A binder for this site has to cover exposed hydrophobic side chains while accommodating the charged glutamates and lysines beside them. The site is a mostly helical surface of a dual specificity phosphatase from Arcobacteraceae, and the binder was a nanobody. All structures and binding changes here were computed by a model, not measured.

Target sequence: MHNNLHISKLWNVLPNKLYGMPAPEKKDLQNLSDKKIKSIVCLLEDNSNIEDYNTNGFESLWLPVPDDKAPTFEQVEKLVEFVDEQIQKNNPVAIHCQGGKGRTGTLIASYLISKGTSYEEAMEKIELNQANAIKKDFQINFLKELSKKVR

Starting nanobody: QVQLVESGGGLVQPGGSLRLSCAASGFTFKKYTMNWVRQPPGKGLEWVSAILSGGYIRYYADSVEGRFTIIRDNDKKMVYLQMTSLKTEDTAVYYCARVPSSDDEPLFSKAVPEGQGTQVTVSS

The predicted pose of the binder on its target:
């Protein structure tokens, strides 16, 4: 069975502003552009896709997060700055890891929490839009700690 | 020329409030974690609080948590410490300090004064 990224696997928490997705292939980049996605955050440790994003007219941010680790608090600070800047320009942002669930959901929840959403409400929004995205204890523990630090 | 200029200290009674300010210049402000540290009379430096580069993530020493709030304004290159419910134990010279931002754990132990500080005296 072949696990193609398809534009229909785009999921959102903030409509027209912030999306999650699996790692896009080159053929997906035009489809993202057609849906007005202007910015991509890449969470893969391999940054080889970044040049393709830039060449295809996307603004990009590389925040490598190993699959077996939580992001760092400084990576969250960088994410929030980037997403806020893009939203201010009316540029929707898509965040991806490989599968578009665990690491992607963690960073999307991190953004919401940093902007004032409670841990519980952030987790509810993720579950509503991508069920079972955030399941690993180290991701959950990271988000709880983040919620304590943003107050 | 790197400068950190602290202000806003003064004499206040227990239970009172003060807001400290730190004006920064001479470096790329948003590339640094900013800290408050203090030196009580006759004692060494004591770390108080930190705020990460974007201003969203904050850390506090146990002795001040719930009473102090650290804030930064990256556009104005300012750091603030809002202090409430002040205690005589909070009497100290307060300094702001910078530590380069890192994707690793913040290193608050490297927060070293670079300015003259501002005196806070909490006394009946």
């Amino acid at each position: 069975m072949h696990n193609n990224l398809h534009i229909s696997k785009l999921w959102n928490v903030l409509p027209n502003k912030l999306y999650g997705m699996p790692a896009p292939e080159k053929k997906d980049l035009q489809n993202l552009s057609d849906k007005k996605i202007k910015s991509i955050v890449c969470l893969l440790e391999d940054n080889s896709n970044i040049e393709d994003y830039n060449t295809n007219g996307f603004e990009s941010l590389w925040l490598p997060v190993p699959d077996d680790k939580a992001p760092t608090f400084e990576q969250v600070e960088k994410l929030v700055e980037f997403v806020d800047e893009q939203i201010q320009k009316n540029n929707p942002v898509a965040i991806h890891c490989q599968g578009g669930k665990g690491r992607t959901g963690t960073l999307i929840a991190s953004y919401l929490i940093s902007k004032g959403t409670s841990y519980e409400e952030a987790m509810e929004k993720i579950e509503l839009n991508q069920a079972n995205a955030i399941k690993k204890d180290f991701q959950i523990n990271f988000l709880k700690e983040l919620s304590k630090k943003v107050r | 020329q790197v400068q950190l200029v602290e202000s806003g200290g003064g004499l206040v009674q227990p239970g009172g409030s003060l807001r400290l300010s730190c004006a920064a210049s001479g470096f790329t402000f948003k590339k640094y974690t900013m800290n408050w540290v203090r030196q009580p009379p006759g004692k060494g430096l004591e770390w108080v609080s930190a705020i990460l580069s974007g201003g969203y993530i904050r850390y506090y020493a146990d002795s001040v948590e719930g009473r102090f709030t650290i804030i930064r304004d990256n556009d104005k290159k300012m750091v603030y410490l809002q202090m409430t419910s002040l205690k005589t134990e909070d009497t100290a010279v307060y300094y702001c300090a910078r530590v380069p931002s890192s994707d690793d754990e913040p290193l608050f132990s490297k927060a070293v004064p670079e300015g003259q500080g501002t005196q806070v005296t909490v006394s009946s």

Numbering runs sequentially along each chain, not by an antibody scheme. At the start, the backbone of binder residues 54 to 57 hydrogen-bonded to target Glu77. Binder Leu52 and Ile57 lay against target Phe73, and binder Arg58 paired backbone to backbone with target Lys149.

## Mutant 1: Y56F/Y59W

As far as predicted binding went, Y56F/Y59W was beneficial. Losing its hydroxyl cost binder residue 56 a hydrogen bond to target Asp84, but the ring stayed against Glu77 and Val80. Binder Trp59 kept tyrosine's contact with target Lys149 and also reached Phe73. The larger ring may have buried more hydrophobic surface, though neither swap was tested alone. Both were carried forward.

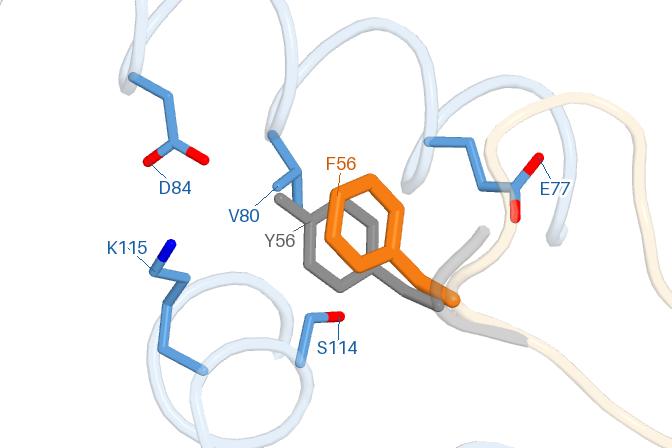
Y56F, with the old side chain gray, the new one orange, and target Glu77, Val80, Asp84 and Ser114 blue. These views use one predicted model apiece and draw its polar contacts as dashes; the discussion ignores those that don't recur across predictions.

## Mutant 2: L52F

Our model estimated that L52F diminished binding relative to the best design so far. Binder Leu52 had touched target Phe73, Glu74 and Glu77. Phenylalanine lost Glu74, and binder Gly55 and Phe56 lost their backbone hydrogen bonds to Glu77. The rigid ring probably disturbed the loop without offering anything in return, and leucine stayed.

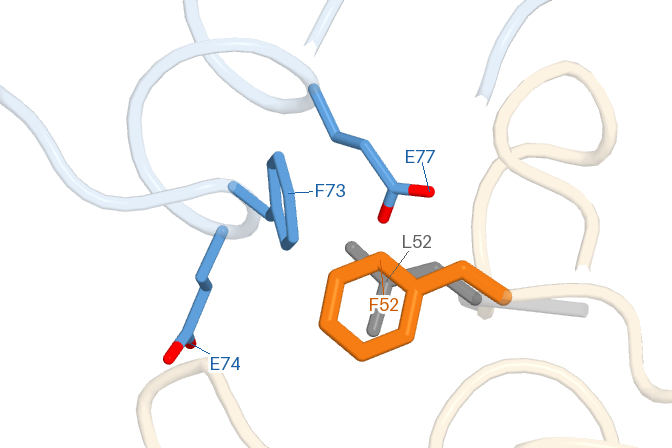
L52F beside target Phe73, Glu74 and Glu77.

## Mutant 3: L52T/R58F

The computed effect of L52T/R58F on binding was strongly unfavorable, and neither swap was kept. The model could not place this mutant reliably. Threonine may have been too short to replace leucine against target Phe73, while phenylalanine lacks the donors with which binder Arg58 could bond to the backbone of target Val150.

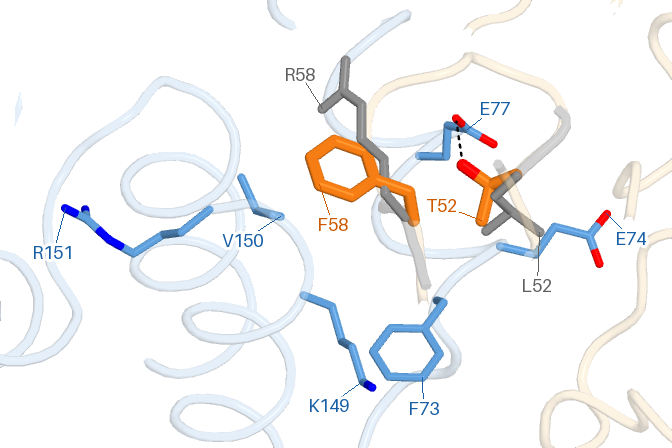
L52T/R58F with target Phe73, Glu77, Lys149 and Val150.

## Mutant 4: W59Y/S101Y

For W59Y/S101Y, the prediction was much weaker affinity, and the pair was dropped. Binder Trp59 had covered target Phe73 and Lys149, whereas binder Ser101 only grazed target Glu74. A smaller ring at 59 or crowding at 101 could have been responsible, but no dependable structure emerged to tell.

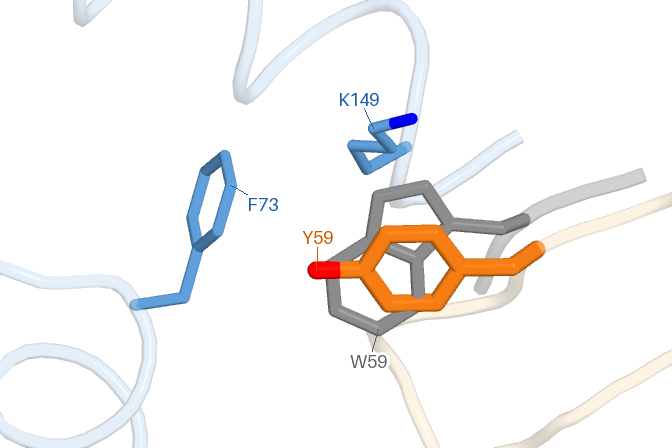
W59Y next to target Phe73 and Lys149.

## Mutant 5: L52N/F56L

In terms of modelled binding, L52N/F56L was highly detrimental and was discarded. Its docking was uncertain. Polar asparagine plausibly suited target Phe73 less than leucine had, and leucine at binder position 56 may have covered target Glu77 and Val80 less fully than the ring.

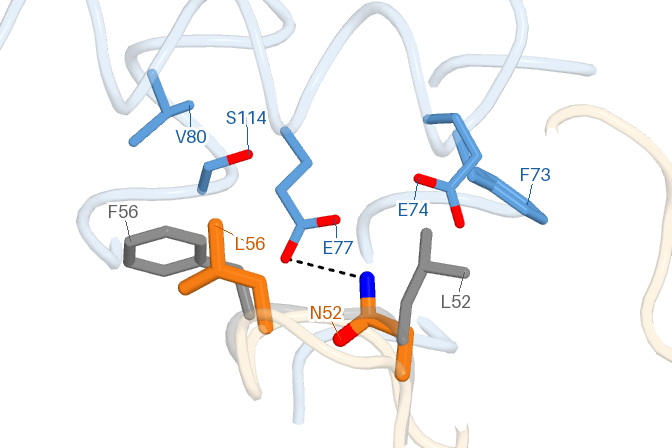
L52N/F56L among target Phe73, Glu74, Glu77 and Val80.

## Mutant 6: S53H/G55N

The model estimated that S53H/G55N left binding about the same. Binder His53 retained serine's backbone bond to target Glu77, added a further hydrogen bond to it and touched Glu74. However, binder residues 55 and 56 lost their backbone bonds to Glu77. Gains and losses may have cancelled, and the swaps were not adopted.

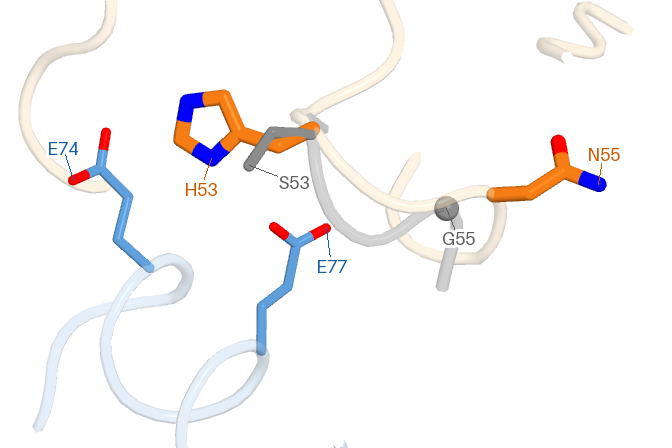
S53H/G55N near target Glu74 and Glu77.

## Mutant 7: G54D/D103N

The predicted effect of G54D/D103N was very unfavorable, leaving no trustworthy complex and no swap to keep. Binder Gly54 had bonded through its backbone to target Glu77, so aspartate there probably met charge repulsion. Binder Asp103 had bonded to the backbone of target Phe73 and Glu74, where neutral asparagine might be a weaker acceptor.

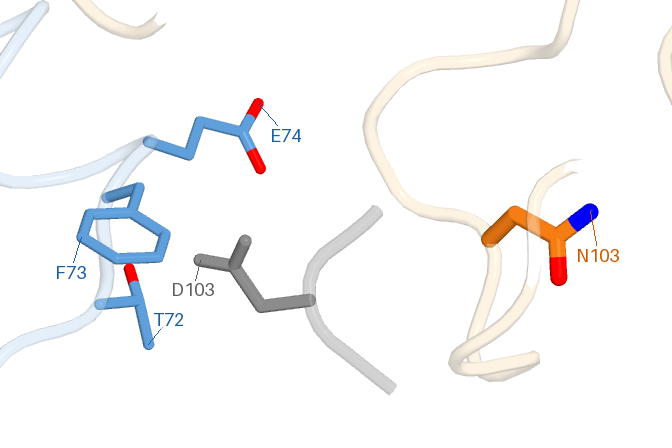
D103N laid onto the earlier design's pose, with target Thr72, Phe73 and Glu74.

## Mutant 8: I57H/W59Q

With I57H/W59Q, expected affinity fell sharply, and the pair was set aside. Binder Ile57 had nestled among target Phe73, Glu77, Leu146 and Lys149, sharing part of that patch with binder Trp59. More polar side chains probably matched it poorly, although the new contacts could not be established.

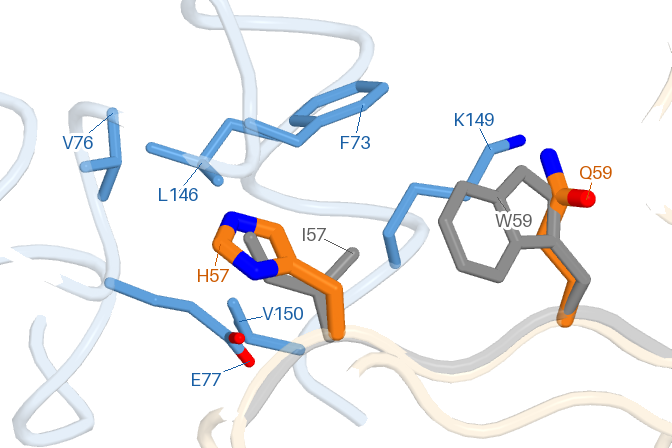
I57H/W59Q overlaid on the earlier pose, with target Phe73, Leu146 and Lys149.

## Mutant 9: L52R

As for computed binding, L52R was beneficial and joined the best design so far. Binder Arg52 still lay against target Phe73 and Glu77, and now formed a salt bridge with Glu77. It gave up the same contacts as Phe52 had, including the neighboring backbone bonds, which suggests that the charge pairing more than repaid those losses.

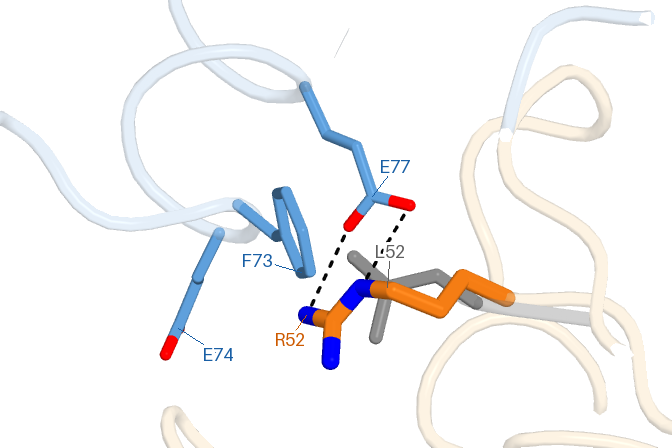
L52R alongside target Phe73, Glu74 and Glu77.

## Mutant 10: G54K/E105S

Our model estimated that G54K/E105S boosted binding, and both swaps were kept. Binder Lys54 preserved the backbone bond to target Glu77 and took over the salt bridge to target Glu81 from binder Lys30. Binder Glu105 had lacked a steady partner, and Ser105 merely brushed target Phe73. Binder Arg52 and Asp104 also gained contact with target Glu74. Both swaps made the binder more positive, which likely suited this acidic helix.

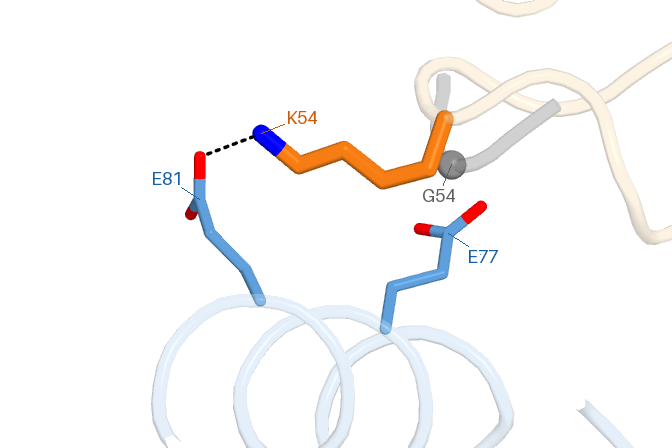
G54K with target Glu77 and Glu81.

## Mutant 11: I57Y

The modelled effect of I57Y on binding was strongly unfavorable. Tyrosine kept isoleucine's partners and added target Val150 and a hydrogen bond to Ser114. Yet binder Phe56 lost target Ser114, Arg52 lost target Glu74, and Lys54 lost its backbone bond to target Glu77. The bulky ring apparently displaced its neighbors, and isoleucine stayed.

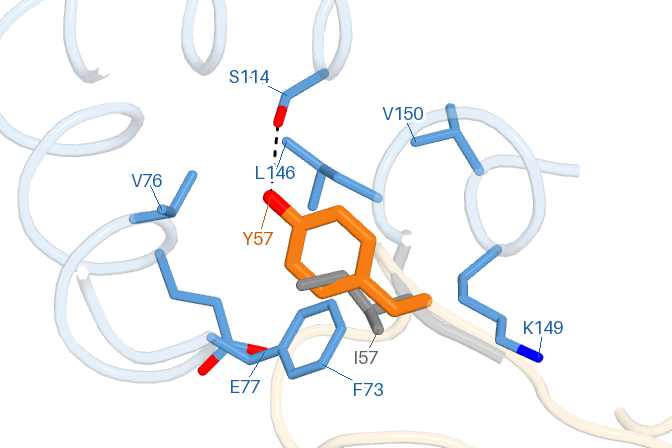
I57Y amid target Phe73, Glu77, Ser114, Leu146 and Val150.

## Mutant 12: F56Y/D104L

F56Y/D104L was predicted to weaken affinity greatly and was not retained. No reliable binding mode appeared. Binder Phe56 had rested on target Glu77, Val80 and Ser114, while binder Asp104 had bonded to the backbone of target Phe73 and Glu74. Leucine's side chain cannot do that, making it the likelier cause, since the starting design had accommodated Tyr56.

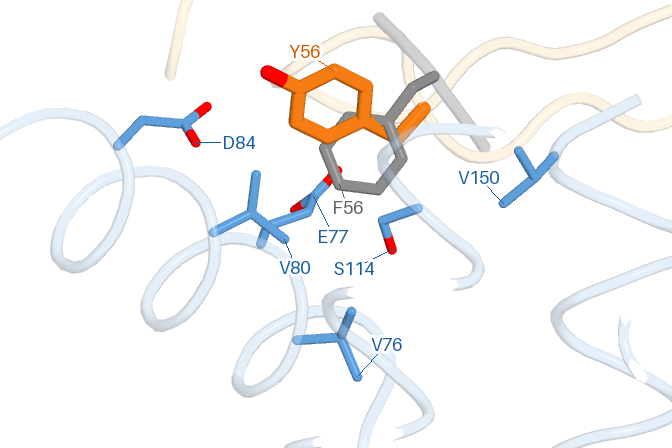
F56Y superimposed on the earlier pose, with target Glu77, Val80, Asp84 and Ser114.

## Mutant 13: R58Y/S102T

Where predicted binding was concerned, R58Y/S102T was severely detrimental and went no further. The mutant's placement was unclear. Binder Ser102 had scarcely met target Glu74, so suspicion fell more on replacing binder Arg58, whose bond to the target Val150 backbone a stiff ring might not reproduce.

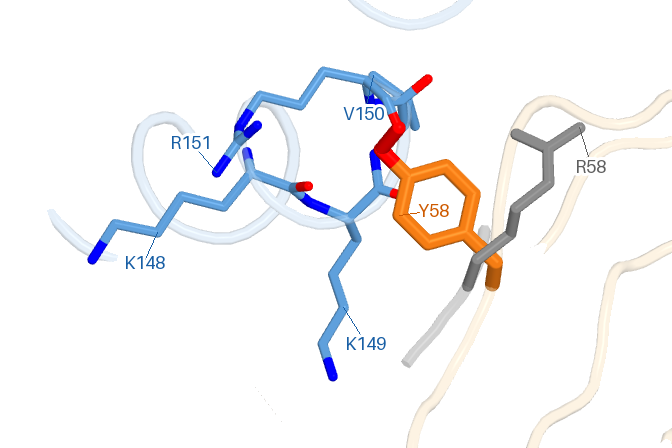
R58Y by target Lys148, Lys149, Val150 and Arg151.

## Mutant 14: K54G/R58K

By the model's estimate, K54G/R58K greatly diminished binding. It gave no convincing complex and was dropped. Glycine removed the binder side chain that had paired with target Glu81, although earlier designs had docked with Gly54. Lys58 kept the positive charge, hinting that arginine's reach or hydrogen-bond geometry mattered too.

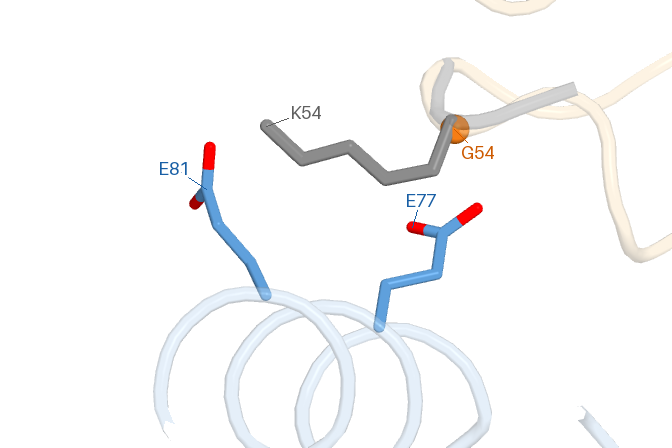
K54G placed on the earlier pose, with target Glu77 and Glu81.

## Mutant 15: S53I/I57L

The computed effect of S53I/I57L was very unfavorable, so neither swap stayed. Binder residue 53 only skimmed target Glu77 before and after. Binder Leu57 lost target Lys149, the nanobody shifted, and its Lys54 lost the backbone bond to Glu77. Isoleucine's branching may have fitted position 57 better, though S53I could have contributed.

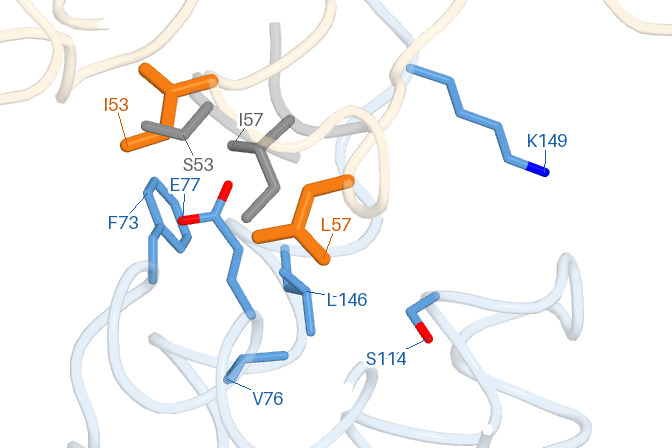
S53I/I57L with target Phe73, Glu77, Leu146 and Lys149.

## Mutant 16: R52L/W59Y

For R52L/W59Y, predicted affinity was much weaker, and the reversions were rejected. Both binder positions kept their packing partners, but the salt bridge to target Glu77 vanished and binder Asp104 lost its bond to the target Phe73 backbone. Regained backbone bonds from binder Ser53 and Gly55 to Glu77 seemingly could not compensate.

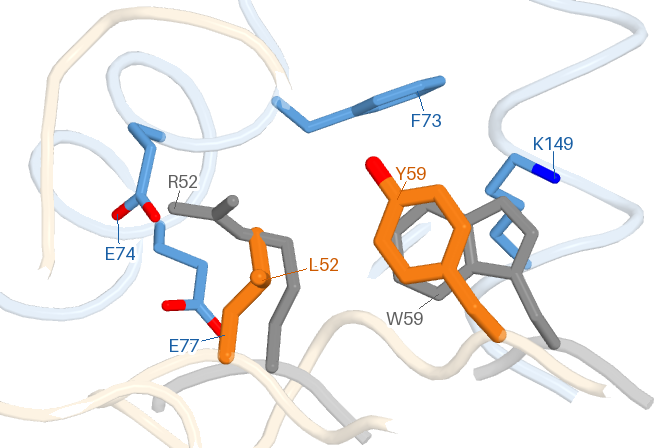
R52L/W59Y against target Phe73, Glu74, Glu77 and Lys149.

## The resulting design

The best design overall was mutant 10, carrying L52R/G54K/Y56F/Y59W/E105S. It was predicted to bind far better than the start, with moderate confidence in its interface.

Final sequence: QVQLVESGGGLVQPGGSLRLSCAASGFTFKKYTMNWVRQPPGKGLEWVSAIRSKGFIRWYADSVEGRFTIIRDNDKKMVYLQMTSLKTEDTAVYYCARVPSSDDSPLFSKAVPEGQGTQVTVSS

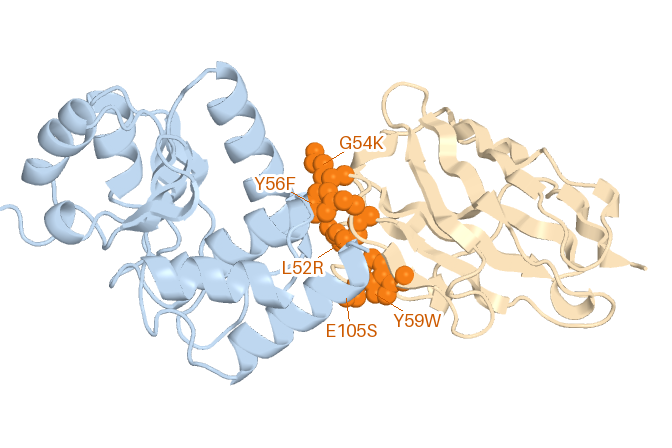
The whole final complex, with the target pale blue, the binder pale orange and side chains differing from the start as orange spheres.

The predictions favored positive binder side chains facing the acidic helix: Arg52 for target Glu77 and Lys54 for target Glu81. They also favored hydrophobic cover, with Phe56 on target Val80, Ile57 against target Phe73 and Leu146, and Trp59 across target Phe73 and Lys149. Binder Arg58 and Asp104 supplied hydrogen bonds to the target backbone. Among the gains, only L52R was isolated.

The clearest things to avoid were phenylalanine at binder position 52 and tyrosine at 57. Paired swaps argued more tentatively against an acid at 54, small polar residues at 52, polar ones at 57 and 59, and replacing Arg58 or Asp104.